Designing a minibinder against a Crossiella phosphopantetheine-binding protein

Our target is a phosphopantetheine-binding protein from Crossiella.

Target sequence: MKHSCDPASVRAAFAAALGRDDFLDEESFFRVGGHSLLAVRVMKSISAAVGARLPVKLLFDHPSVVELSQAIENQLSAAGARP

Starting binder: SERLDEEEFEIFEDLLRVMGAYVGDEDRARELARRLREKLPKEEFREIDDEVDELLIEWRLTELEDEEERERRRREVARKFERFFERLERIVSN

The two are predicted to dock like this:
Amino acid sequence: MKHSCDPASVRAAFAAALGRDDFLDEESFFRVGGHSLLAVRVMKSISAAVGARLPVKLLFDHPSVVELSQAIENQLSAAGARP
Amino acid sequence: SERLDEEEFEIFEDLLRVMGAYVGDEDRARELARRLREKLPKEEFREIDDEVDELLIEWRLTELEDEEERERRRREVARKFERFFERLERIVSN
């Protein structure tokens, strides 16, 4: 079973929540108009897309498209690697 | 309806669980959210939601510090999370 999260999916979730797409993948979600309510919506959307429940805390700890996509990928790979 | 609807509740619960996860108390946060929803009408959540957002902002501000100071500041913010949870527990116990 393949779980993956590419940056484009994360970017799409950010853009949908923010209502715009003119931010850089390296910019913090919270610096481009994001706040706690929107963070929940983003993570709910990404969790549905990847078919796995992801903690909202990941976005608070890794708040850019680049950081979050890597953190999600790392989390999904670690879950699959553990017996 | 006086109570939070399902979408509002899921958002509230998830944010409280973020706070709980930072202090190792995610199950406590989940239970508190559930009990608060059962006990309080929707309008009472406005002040609670504002505090959650303010406290999570304080946590995010710790990211502006170097690693040494960040760890210290996060322990201070975690203590604020704990006092907040204690206050919420008093609300659901009354």

Every structure and binding effect here comes from computation, not from measurement.

1. A quick pass on R60M with E63I predicts weaker binding. In the binder's third helix, M60 lies against target F30 and F60, as arginine did, and also reaches target P63. In the following loop, I63 gives up glutamate's faint touch on that proline. These contacts don't explain the drop, and the starting binder remains the parent sequence.

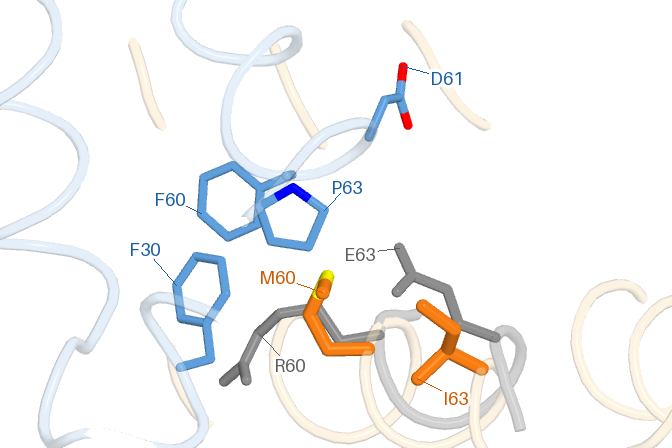
R60M and E63I beside target F30, F60, D61 and P63, with old side chains gray, new ones orange and target residues blue. Only one of the repeated predictions is pictured each time, with dashes for its possible hydrogen bonds; some don't hold up in repeat predictions, and the text doesn't count them.

2. Carrying I57H and L64E, the binder is predicted to bind better than the parent sequence. Binder position 57 has no lasting target contact before or after, but position 64, previously idle, now forms a salt bridge with target R31. That charge pairing is a plausible cause, though neither substitution is tested alone. Both carry forward.

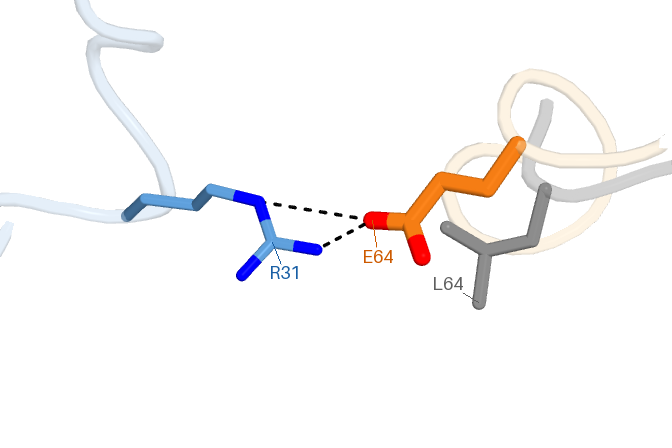
L64E beside target R31.

3. The binder bearing R60L is expected to engage the target about as tightly as the parent sequence does. Leucine rests on target F30 and F60 just as arginine did, which suggests that these aromatic rings have no need of a positive charge. R60 stays.

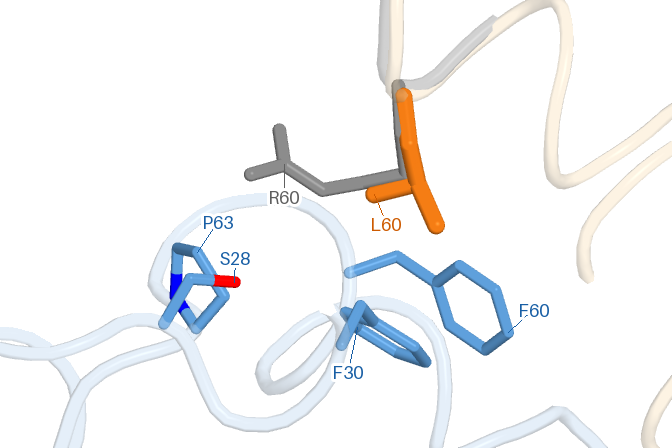
R60L with target S28, F30, F60 and P63.

4. A quick look at L15R with V18M predicts a large loss of binding. In the parent's first helix, L15 sits against target S36, V40 and F60, and V18 against target V56, K57 and F60. The variant cannot be placed reliably on the target. Burying a charge in this largely nonpolar patch is probably costly, although the longer methionine may contribute. Neither is kept.

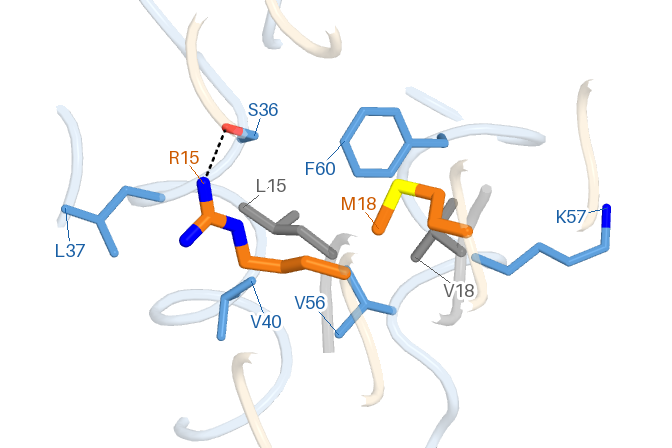
L15R and V18M with target S36, L37, V40, V56, K57 and F60.

5. With Y22I and E64K, modelled binding is far worse than for the parent sequence. Binder I22 still touches target K57 but loses tyrosine's packing and hydrogen bond to target D61. Lysine at binder position 64 cannot pair with the positive target R31, and that salt bridge goes. Either loss could matter, and the parent stands.

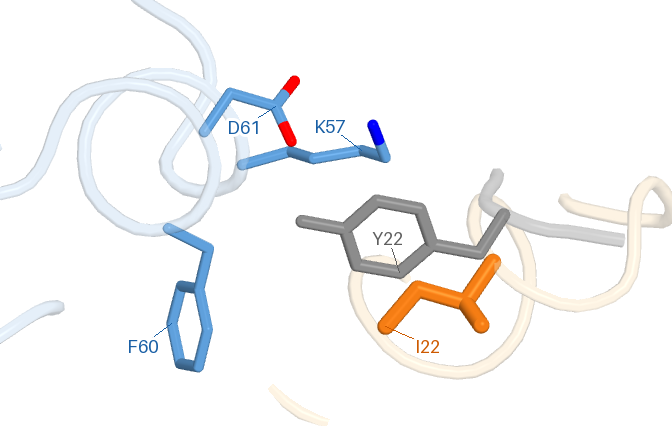
Y22I beside target K57, F60 and D61.

6. The binder bearing R60A is predicted to hold the target more tightly than the parent sequence does. Alanine keeps contact with target F30 and lets go of target F60. Meanwhile binder Y22 picks up that F60 ring, binder H57 meets target F30, and binder L61 gains a backbone hydrogen bond to target R31, although binder D14 leaves target V40. Since leucine brought no gain, the likely advantage is small size, which lets neighboring residues settle onto the target. A60 joins the parent sequence.

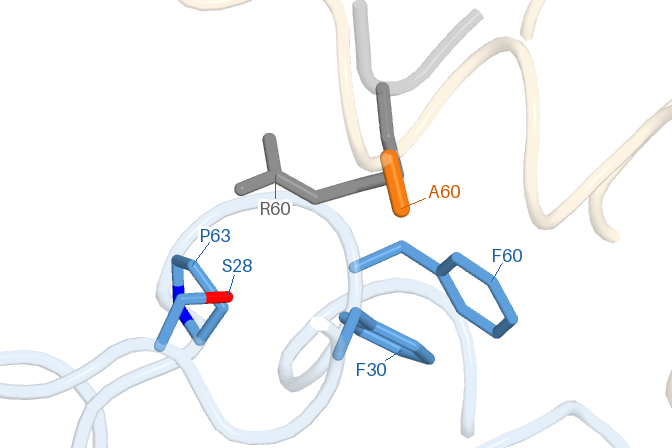
R60A with target S28, F30, F60 and P63.

7. A quick pass on D53Y predicts much weaker binding. Binder D53, in the third helix, hydrogen bonds to target S36, including its backbone. Tyrosine touches the serine without those bonds. Binder H57 also loses target F30, and binder L61 loses target R31, though binder E64 now leans on that arginine. A compact carboxylate seems to fit this polar spot much better than a bulky ring.

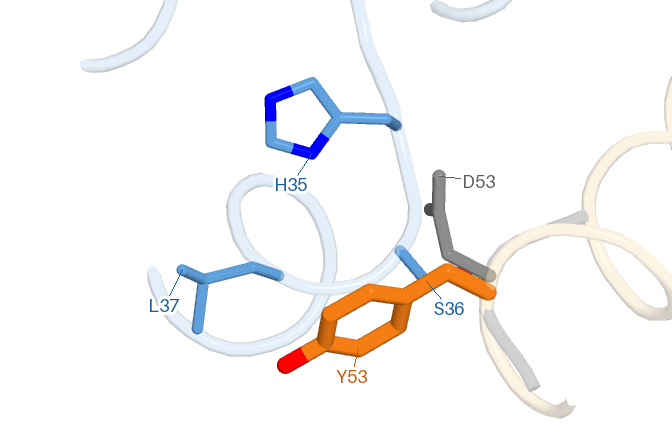
D53Y beside target H35, S36 and L37.

8. Carrying L61I and E63T, the binder is expected to bind like the parent sequence. Binder I61 preserves both the packing and the backbone hydrogen bond with target R31, as a similar side chain might. Binder T63 drops glutamate's salt bridge to that arginine, with no evident net cost. Neither substitution is adopted.

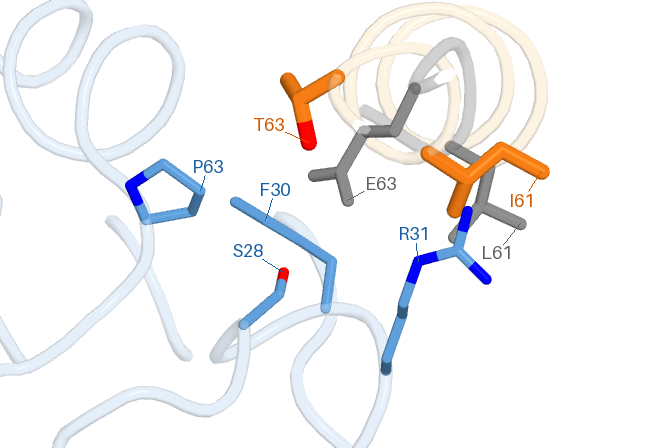
L61I and E63T with target S28, F30, R31 and P63.

9. The binder bearing I11S has about the same computed affinity as the parent sequence. Isoleucine nestles against target L37 and V40, whereas serine only grazes them. The hydrogen bond and salt bridge from binder L61 and E63 to target R31 also disappear. The contacts don't explain this tolerance, and I11 stays.

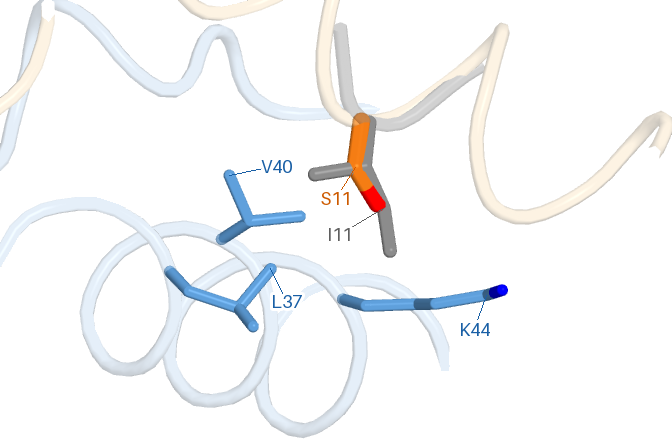
I11S beside target L37, V40 and K44.

10. On its own, E63T looks neutral for predicted binding. The binder's loop trades a salt bridge with target R31 for a hydrogen bond from threonine, so a charge appears optional at this position. The parent sequence is unchanged.

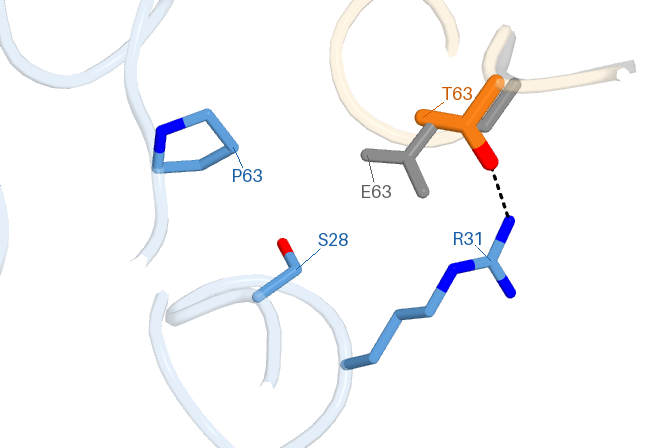
E63T with target S28, R31 and P63.

11. Carrying E63T and V77I, the binder is modelled to bind much as the parent sequence does. Here T63 lies against target D61 and P63 in place of the bridge to target R31, while binder position 77, in the fourth helix, stays off the interface. Binder D14, H57 and W59 gain polar links to target K44, F30 and D61, respectively, but binder Y22 leaves target F60 and binder L61 loses its hydrogen bond. Gains and losses may cancel, and the pair is set aside.

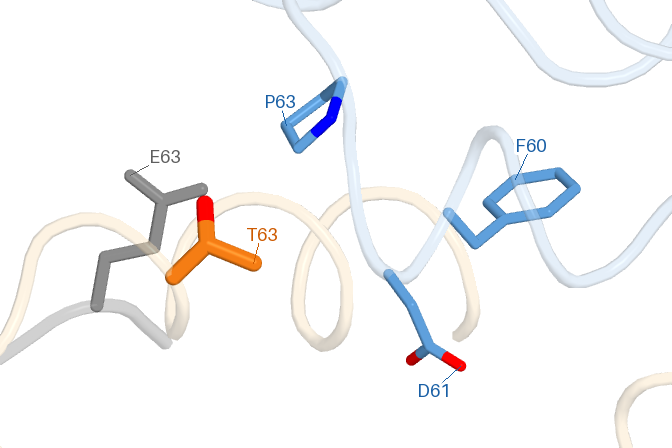
E63T with target F60, D61 and P63, the old binder overlaid on the new pose.

12. The binder bearing Y22M and A60L is predicted to engage the target far less tightly than the parent sequence does. No dependable bound arrangement emerges. Methionine removes the ring that met target K57, F60 and D61, along with the hydrogen-bonding hydroxyl, and leucine restores bulk where alanine met target F30. Both could hurt, and neither carries forward.

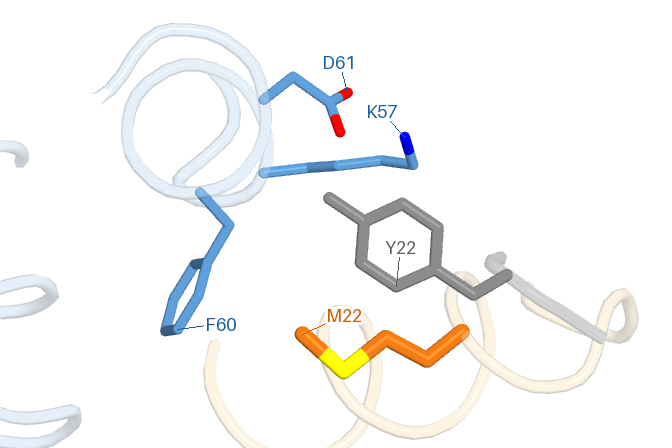
Y22M beside target K57, F60 and D61.

13. A quick check of Y22F with L61A predicts weaker binding. Phenylalanine keeps the ring contacts with target K57, F60 and D61 but has no hydroxyl for the hydrogen bond. Binder A61 loses touch with target R31, and the salt bridge from binder E63 goes too. We cannot divide the cost between these sites, and the parent sequence stands.

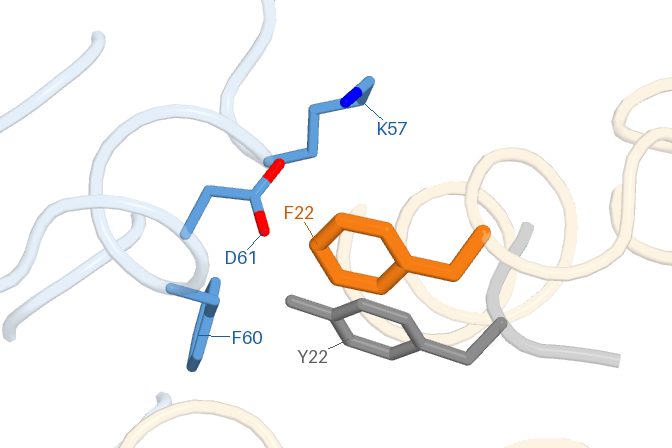
Y22F beside target K57, F60 and D61.

14. With E13R and H57F, the binder is expected to bind far worse than the parent sequence. Binder position 13 makes no sustained target contact in either form. The binder docks differently, however, with F57 against target K44, S47 and R53, where H57 had met target F30. Leaving the original arrangement may explain the loss, but either substitution could drive the move. Both are dropped.

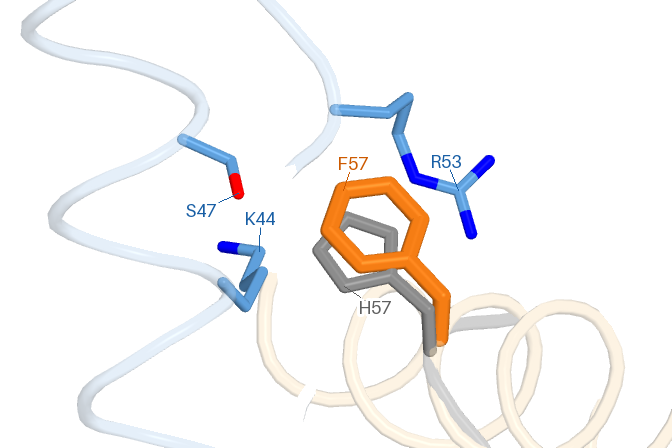
H57F with target K44, S47 and R53, the old binder overlaid on the new pose.

15. The binder bearing D14I and A60G is computed to hold the target less tightly than the parent sequence does. Binder I14 keeps target V56 and adds target V40, while binder G60 only brushes target S28 and F30. Binder L56 and H57 gain contacts, and binder D53 loses its packing on target S36. Glycine may be too small or too flexible for this helix, though its effect isn't isolated. The pair is not kept.

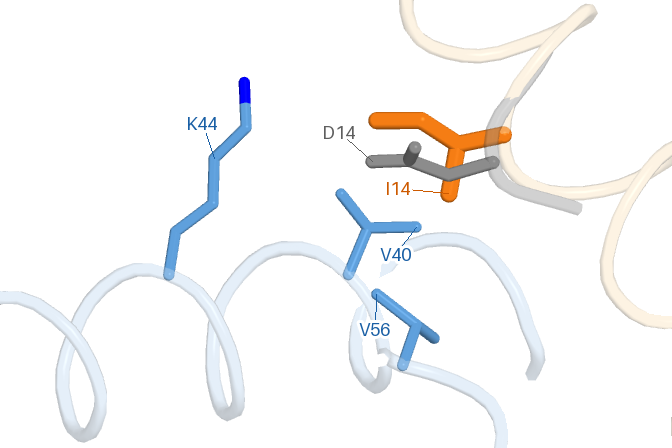
D14I beside target V40, K44 and V56.

16. A quick pass on D53P predicts a steep fall in binding. Proline touches target L37, and its backbone hydrogen bonds to target S36, but the carboxylate's bonds are gone. Binder H57 and A60 gain contacts, while binder I11 loses target L37. Proline may strain the helix, yet the similar result with tyrosine points to the missing aspartate. D53 stays.

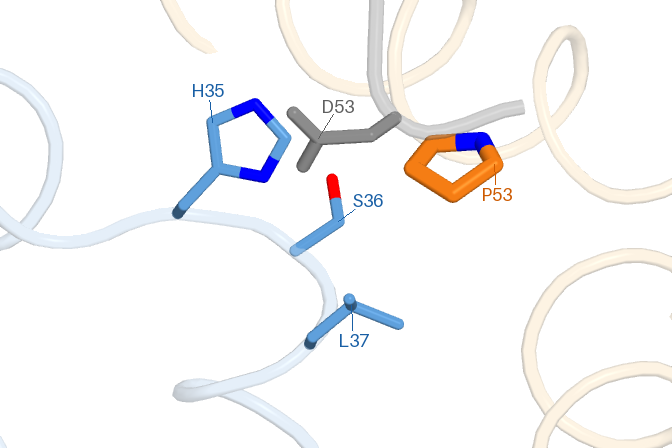
D53P beside target H35, S36 and L37.

17. Carrying L56S, the binder is predicted to bind far worse than the parent sequence. Serine still reaches target F60, but a small polar group presumably covers that ring poorly compared with leucine. Binder D14 also leaves target V56, and the polar links from binder L61 and E63 to target R31 break. L56 is retained.

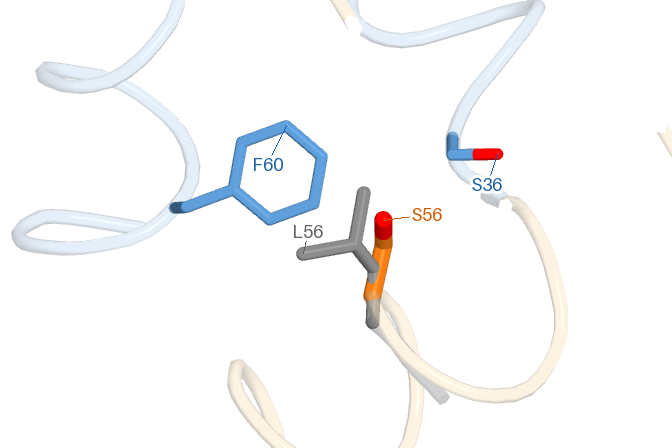
L56S beside target S36 and F60.

18. The binder bearing A21S and A60R is expected to engage the target far less tightly than the parent sequence does. Binder S21 touches target K57 as alanine did. Binder R60 again spans target F30 and F60, while binder Y22, D53 and H57 lose their packing on target F60, S36 and F30, respectively. This partly reverses trial 6 and suggests crowding, though serine may add to the cost. Neither is kept.

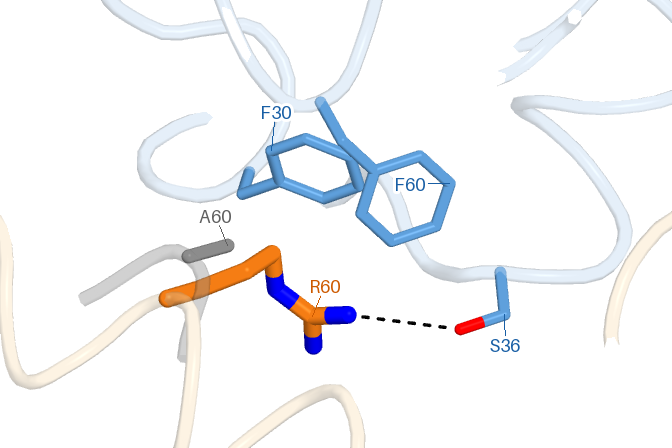
A60R with target F30, S36 and F60.

The best design overall comes from trial 6. It carries I57H, R60A and L64E, has a confidently modelled interface, and is predicted to bind far better than the start.

Final binder: SERLDEEEFEIFEDLLRVMGAYVGDEDRARELARRLREKLPKEEFREIDDEVDELLHEWALTEEEDEEERERRRREVARKFERFFERLERIVSN

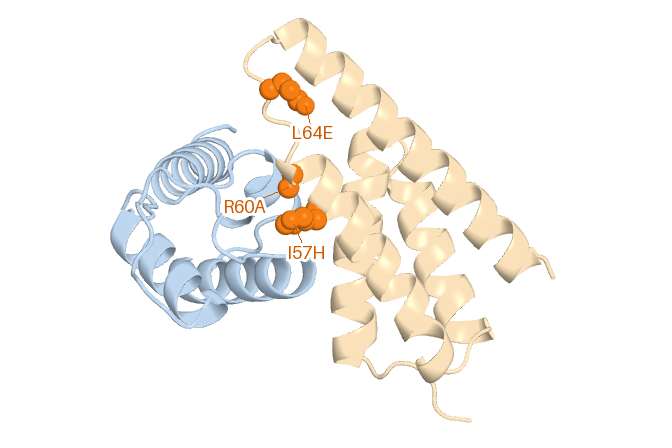
The whole final complex, with the target pale blue, the binder pale orange and side chains that differ from the start as orange spheres.

So what does this target want? The predictions favor nonpolar cover over target V40, V56 and F60, supplied by binder L15, V18 and L56, with the clearest evidence for L56. They favor aspartate at binder position 53 to hydrogen bond with target S36, and alanine at binder position 60 against target F30. Tyrosine looks preferable at binder position 22, where it bonds to target D61, although it is only ever changed alongside another residue.

Near target R31, the predictions are compatible with an acidic binder loop and a branched nonpolar residue at binder position 61. The final salt bridge comes from binder E63 rather than E64, yet threonine serves about as well there, as does serine at binder position 11. The changes to avoid are losing the binder's D53 carboxylate, making its L56 small and polar, and putting bulk at its position 60. Less certainly, the predictions also argue against glycine at that position and a buried charge at binder position 15.